The starting design is a nanobody against a CdiI immunity protein domain-containing protein from Methylocystis. Both chains are numbered sequentially, without antibody numbering.

Target: MRDIRRPEQFDSFCVGFDVALYRDAPRKRKGDFDAFIDGAIAYGLDGWDRRDLTILRDFLTSVLEGPDSAAMMNQLWKMTRPRYAFFSGPDAPADKPAIIQIFTRVLRAIEPKLT

Starting nanobody: QVQLVESGGGLVQPGGSLRLSCAASGSLSDFYGIGWYRQAPGKQRELVAHITSSGKTAYADSVKGRFTISRDNAKNTVYLQMNSLKPEDTAVYYCNENPSHDGIIIVNLDDEYDSWGQGTQVTVSS

Predicted starting complex, target first:
Amino acid sequence: MRDIRRPEQFDSFCVGFDVALYRDAPRKRKGDFDAFIDGAIAYGLDGWDRRDLTILRDFLTSVLEGPDSAAMMNQLWKMTRPRYAFFSGPDAPADKPAIIQIFTRVLRAIEPKLT
Amino acid sequence: QVQLVESGGGLVQPGGSLRLSCAASGSLSDFYGIGWYRQAPGKQRELVAHITSSGKTAYADSVKGRFTISRDNAKNTVYLQMNSLKPEDTAVYYCNENPSHDGIIIVNLDDEYDSWGQGTQVTVSS
């Protein structure tokens, strides 16, 4: 398995994201799935300055555009010791498993904060 | 609050079949899907099969072609038909509901998460 040095910004985001998923999931039995995920991402990014966002964006881009991106992203996620896991459901495209969809959403959430 | 109760486990020979039931005590949400999970001793829970509120299904590679998840809305019950059972299928089986949409299933795997039931033991003799 390839050893990747991850920045602390990745771990910090993932911890906050996992906390928000835990906090919000039991209370949103009826709800908008997109609002749930995007709200948890926003919580994980709350209060970040431009330098930290740039480091996170660059790291995520390098993993997502690199080889074995889904396996690598799952490994990186698990290394942060989260409570949550992401599995691909029946509608997931073969080239976009759930973990890739999640972190693509994270990149999309970062982009307007850097422009 | 919905409660989910697993049943139907037992001891079976390799090659045998079992049908597990997941009975819901309340209304199921279209925000959530229902999944069957299993946990062998010393291992983490793993997703076995999932059914969305619209009836779409997904399976772990290790069970494709052998297991079938289905839903009976009149009985408010989700089933797992397990055929061609192998010793490696031996585990405690759990059902649970999870946020599920657009090909993403979000699962809390923490053993202390209070939505996990007691499960039902499936033992396939070697």

Every structure and binding outcome here is computed, and none has been measured.

CDR3 supplies most of the interface. Its residues 103, 105, 107 and 109 form backbone hydrogen bonds with target Gly89, Phe87, Ala85 and Arg83, like a neighboring strand. Between them, Ile104 and Ile106 rest on a largely hydrophobic surface around target Phe33, while CDR2 covers target Pro90. Each mutant changes the parent, the best nanobody so far.

## Mutant 1

We change Gly103 to Arg and Ile104 to Pro. Gly103 bonds to target Gly89, and Ile104 contacts target Phe33, Ala98, Gln101 and Ile102. Once these changes are in, predicted affinity is far lower. No reliable pose emerges. Proline may distort the strand, or arginine may not fit.

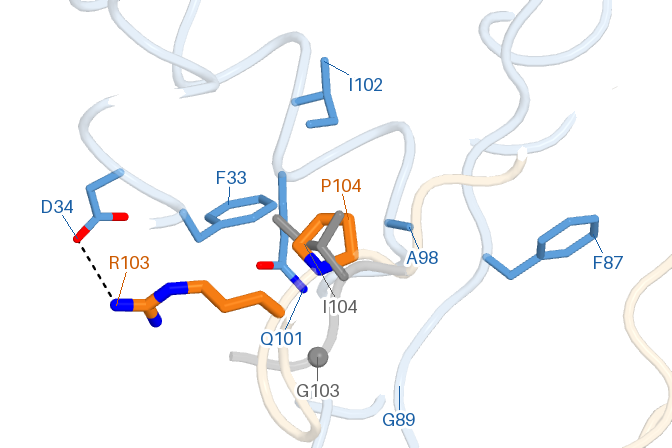
Ile104 to Pro and Gly103 to Arg near target Phe33 and Gly89, with old side chains gray, new ones orange and target residues blue. Each close-up shows one of several predicted models, with close polar atoms joined by dashes; the discussion ignores those that don't recur across predictions.

## Mutant 2

Here we change Glu97 to Phe, Ile104 to Ser and Asp110 to Leu. The two acids form salt bridges with target Arg29 and Arg83, flanking Ile104's hydrophobic contacts. In summary, predicted binding moves downward. The pose shifts, Ser104 hydrogen-bonds to target Gln101, and CDR2 loses contact with target Pro90. The new bonds probably cannot repay the lost packing and salt bridges.

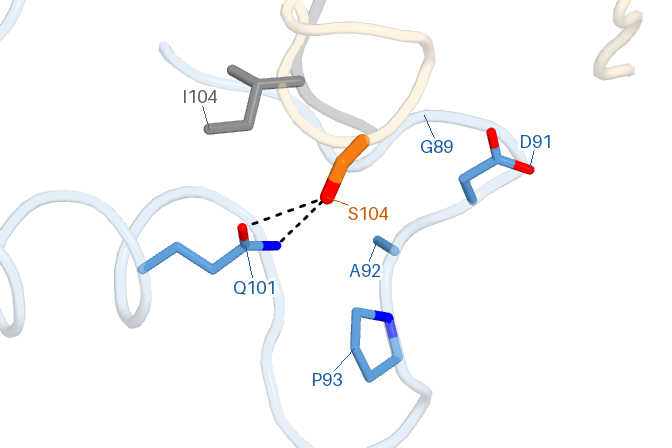
Ile104 to Ser near target Asp91 and Gln101, with the old binder overlaid on the new pose.

## Mutant 3

This mutant changes Phe31 to Met, Thr57 to Asp and Ile104 to Lys. Phe31 has no lasting target contact, Thr57 grazes target Pro90, and Ile104 sits against target Phe33. The takeaway is that predicted binding deteriorates sharply. The complex cannot be placed with confidence. Burying lysine's charge is a plausible cause, though not an isolated one.

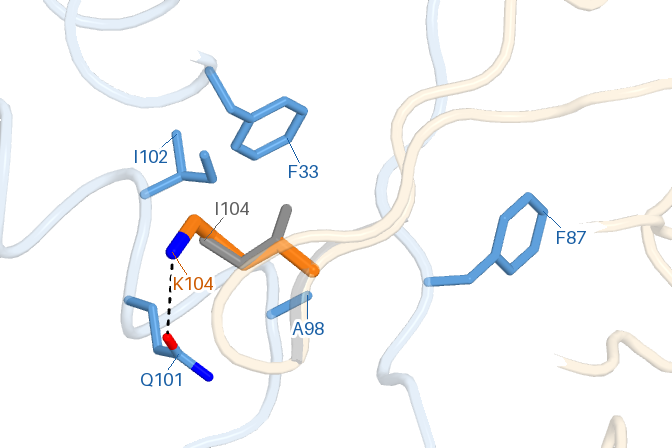
Ile104 to Lys beside target Phe33, Ala98 and Ile102.

## Mutant 4

We change Ser29, which has no steady partner, to Ile, and Ser100, which brushes target Phe33, to Thr. These changes leave predicted binding about as it is, so the parent stays. Neither new side chain holds the target. Elsewhere, new hydrogen bonds to target Asp34 and Gln101 may offset the loss of binder Glu97's salt bridge.

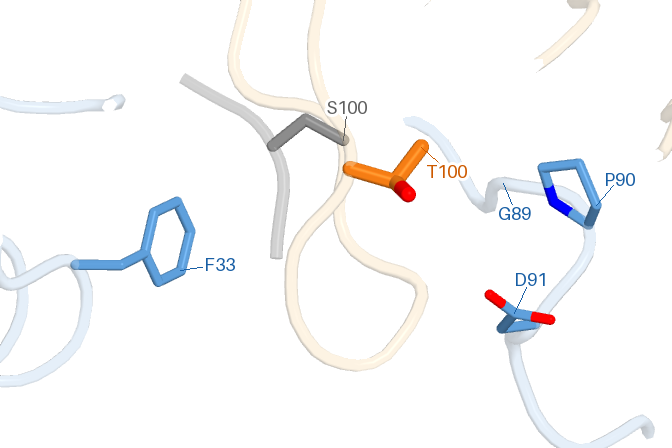
Ser100 to Thr, with target Phe33 and Pro90.

## Mutant 5

Next come Gly103 to Phe and Ile104 to Phe, at the backbone bond to target Gly89 and the patch around target Phe33. If both are made, binding is likely to be poorer. Yet Phe103 adds contacts with target Asp91, Pro93 and Gln101, and Phe104 reaches target Ile37. Two adjacent rings may strain the loop, and binder Asp102 now approaches the like-charged target Asp91.

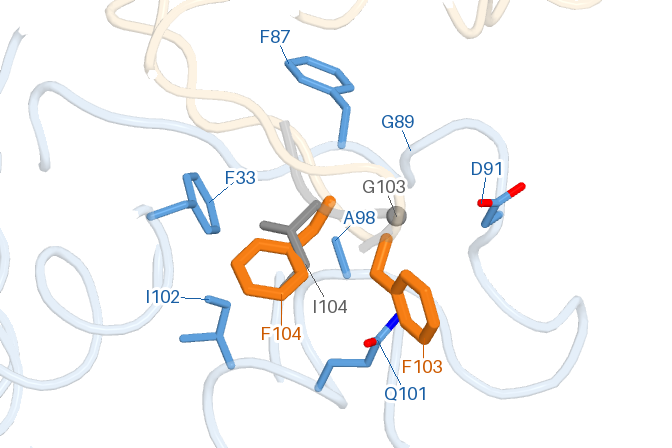
Ile104 to Phe and Gly103 to Phe among target Phe33, Asp91 and Gln101.

## Mutant 6

We change Thr57, at the edge of target Pro90, to Val, and Ile105, which lies on target Phe87 and Gly89, to Phe. With these in place, expected affinity is much lower. Phe105 keeps the same partners, but binder Lys56 and Ala58 lose contacts with the target loop, and Ile104 leaves target Ile102. The ring may wedge the surfaces apart.

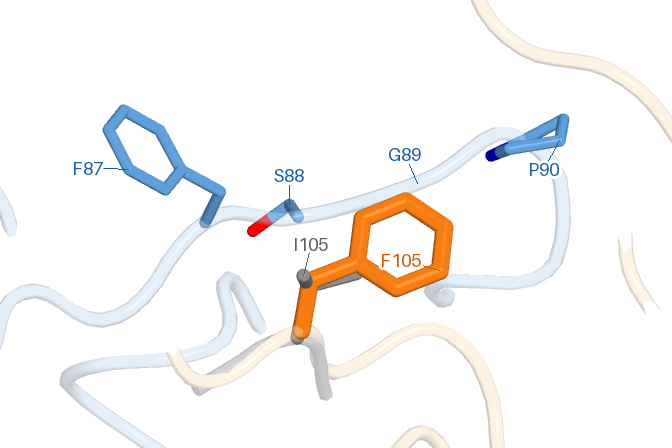
Ile105 to Phe beside target Phe87 and Gly89.

## Mutant 7

Now we change Ile104 to Leu and Ile105 to Tyr, replacing side chains on target Phe33 and Phe87 respectively. The predicted direction of binding is steeply downward. No dependable pose results. Leucine preserves hydrophobicity, so suspicion falls more on another ring at 105.

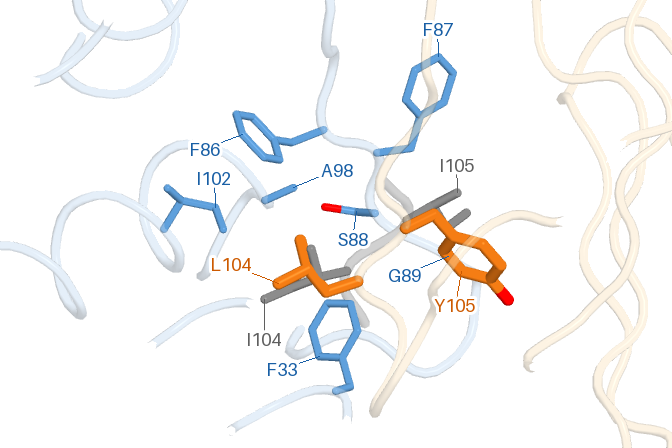
Ile104 to Leu and Ile105 to Tyr near target Phe33 and Phe87.

## Mutant 8

We change Asp102 to Ser and Leu109 to Met. Asp102 lies near the like-charged target Asp34, while Leu109 bonds to target Arg83 and touches target Ala85. The lesson is that predicted binding holds roughly steady, and we keep the parent. Met109 reproduces leucine's contacts, and Ser102 only skims the target. The apparent repulsion may have cost little.

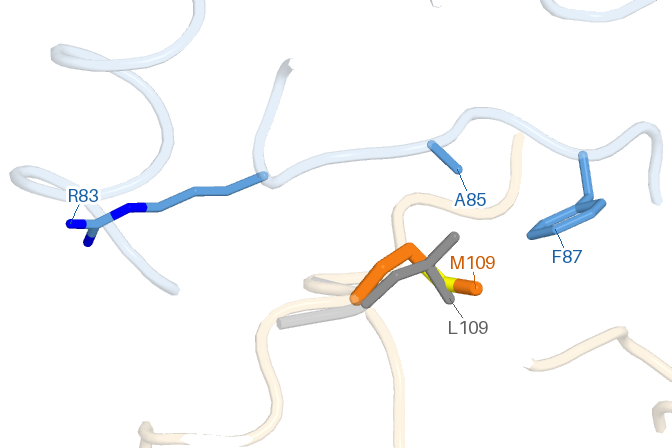
Leu109 to Met beside target Arg83 and Ala85.

## Mutant 9

This mutant changes His101, which rests on target Phe33, to Asn, and Gly103, bonded to target Gly89, to Asn. Together they strengthen predicted binding, and this becomes the parent. Both old contacts survive. Asn103 also touches target Asp91 and hydrogen-bonds to target Gln101, while binder Asp102 gains a backbone bond to Asp91. A small amide plausibly suits this polar rim, although the changes share the credit.

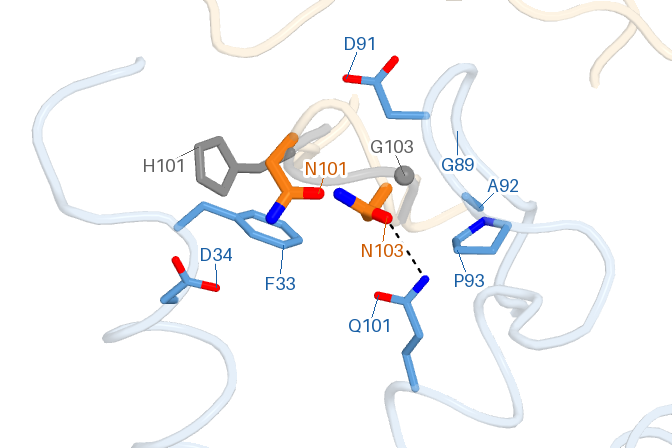
Gly103 to Asn and His101 to Asn near target Phe33, Asp91 and Gln101.

## Mutant 10

We change Ser29 to Glu, Asn101 to Phe and Tyr113 to Ile. The old residues graze target Arg29, contact target Phe33 and lean on target Tyr22, respectively. With all three, binding is likely to be far poorer. Phe101 still meets target Phe33, but binder Pro99 loses target Phe33 and Phe36, and Ile113 scarcely reaches Tyr22. Weaker packing along this flank may be responsible.

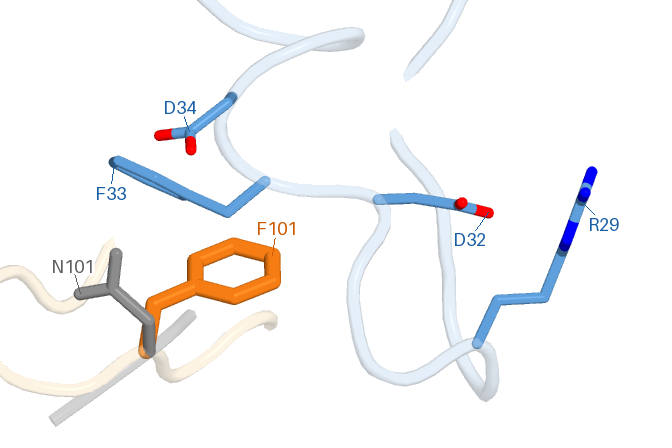
Asn101 to Phe beside target Phe33 and Asp34.

## Mutant 11

Here we change Thr52 to Asn, Ser100 to Gly and Val107 to Pro. Thr52 touches target Pro90, Ser100 brushes target Phe33, and Val107 bonds to the backbone of target Ala85. Once these are in, predicted affinity is higher, and all three carry forward. Asn52 has no steady partner and Gly100 remains peripheral. Pro107 keeps the bond, presumably through its carbonyl, and nestles against target Ala85, Phe86 and Phe87. It may stiffen the strand favorably, although it is not tested alone.

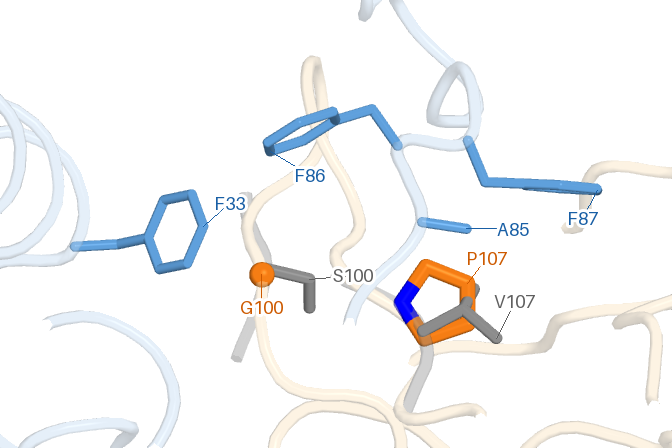
Val107 to Pro and Ser100 to Gly, with target Phe33, Ala85, Phe86 and Phe87.

## Mutant 12

We change Ala58 to Leu, Asn103 to Phe and Ile104 to Asn. The first two contact target Gly89, and Ile104 covers the patch around target Phe33. In short, predicted binding falls steeply. No pose is trustworthy. Added bulk near the target loop and a polar group on the hydrophobic patch could both contribute.

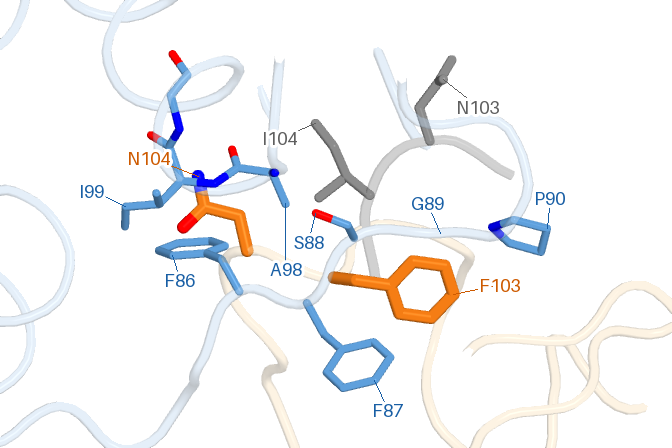
Ile104 to Asn and Asn103 to Phe near target Gly89 and Ala98, overlaid on the parent's pose.

## Mutant 13

Next we change Ser53 to Tyr, Thr57 to Leu and Gly100 to Tyr. Ser53 hydrogen-bonds to target Arg29, while the others graze target Pro90 and Phe33. The takeaway is that modelled binding deteriorates greatly. Tyr100 gains target Pro26, Gly31 and Phe36, but Tyr53 gives up the hydrogen bond. Losing that bond and glycine's flexibility may outweigh the new packing.

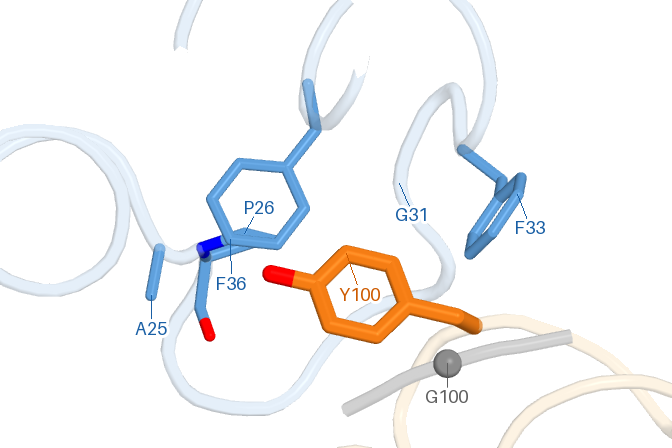
Gly100 to Tyr among target Pro26, Gly31 and Phe36.

## Mutant 14

We change Asn103 to Leu, Ile105 to Tyr and Asn108 to Ile, at contacts with target Gly89, Phe87 and Tyr84 respectively. These changes greatly weaken predicted binding. The backbone bonds persist and Tyr105 even reaches target Pro90, so the contacts do not explain the drop. It does fit the earlier results with rings at 105.

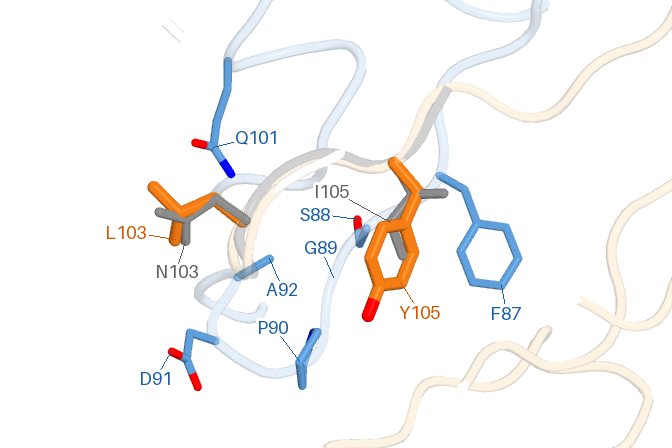
Asn103 to Leu and Ile105 to Tyr along target Phe87 to Asp91.

## Mutant 15

This mutant changes Ile105, on target Phe87 and Gly89, to Arg, and Asn108, on target Tyr84, to Asp. If both are made, binding is expected to be poorer. Asp108 gains a salt bridge with target Arg83, but binder Pro107 loses target Phe86. Arg105 keeps isoleucine's partners, though its charge probably suits this nonpolar spot less well.

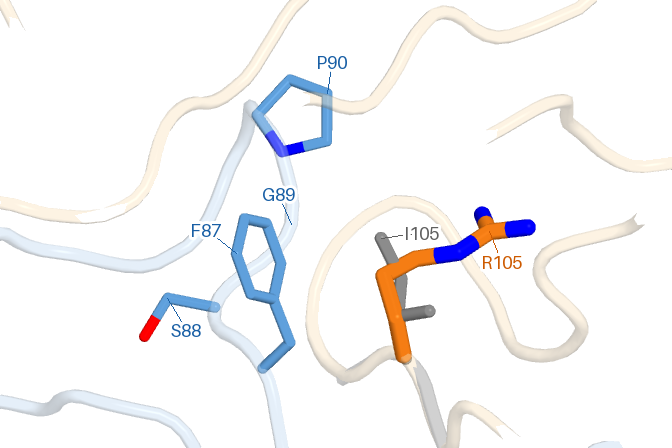
Ile105 to Arg beside target Phe87 and Gly89.

## Mutant 16

We change Ile104 to Tyr and Ile105 to Leu, over target Phe33 and Phe87 respectively. With both in the sequence, predicted affinity is about unchanged, so the parent stays. Tyr104 keeps the old contacts, adds target Ile37 and hydrogen-bonds to target Asp34, while Leu105 mimics isoleucine. Position 104 apparently can accept a ring in this setting.

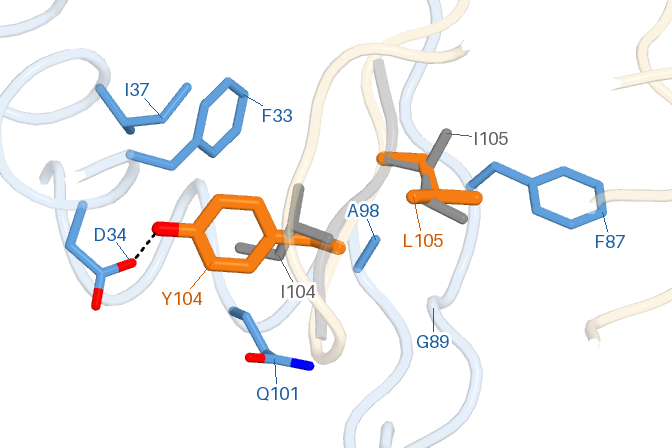
Ile104 to Tyr and Ile105 to Leu, with target Phe33, Asp34 and Phe87.

## The resulting design

The best design is mutant 11, carrying Thr52 to Asn, Ser100 to Gly, His101 to Asn, Gly103 to Asn and Val107 to Pro. It is predicted to bind far better than the start, with a confidently modelled interface.

Final nanobody: QVQLVESGGGLVQPGGSLRLSCAASGSLSDFYGIGWYRQAPGKQRELVAHINSSGKTAYADSVKGRFTISRDNAKNTVYLQMNSLKPEDTAVYYCNENPGNDNIIIPNLDDEYDSWGQGTQVTVSS

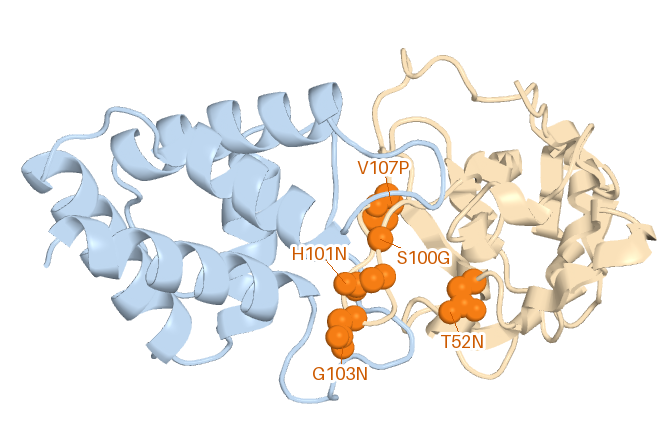
The final complex, with the target pale blue, the binder pale orange and side chains differing from the start as orange spheres.

The predictions favor a CDR3 strand paired with the target's backbone from Arg83 to Asp91. Binder Ile104 and Ile106 supply hydrophobic cover around target Phe33, with tyrosine tolerated at 104 alongside Leu105. Position 105 suits isoleucine or leucine against target Phe87. Asparagines at 101 and 103 and proline at 107 accompany the gains, and Asp110 keeps a salt bridge with target Arg83.

The predictions disfavor rings or arginine at 105, proline, lysine or small polar residues at 104, and bulk at 103. Every mutant altering Thr57 also fares much worse. Because changes always come in groups, these preferences remain inferences, but extra contacts alone do not ensure better predicted binding.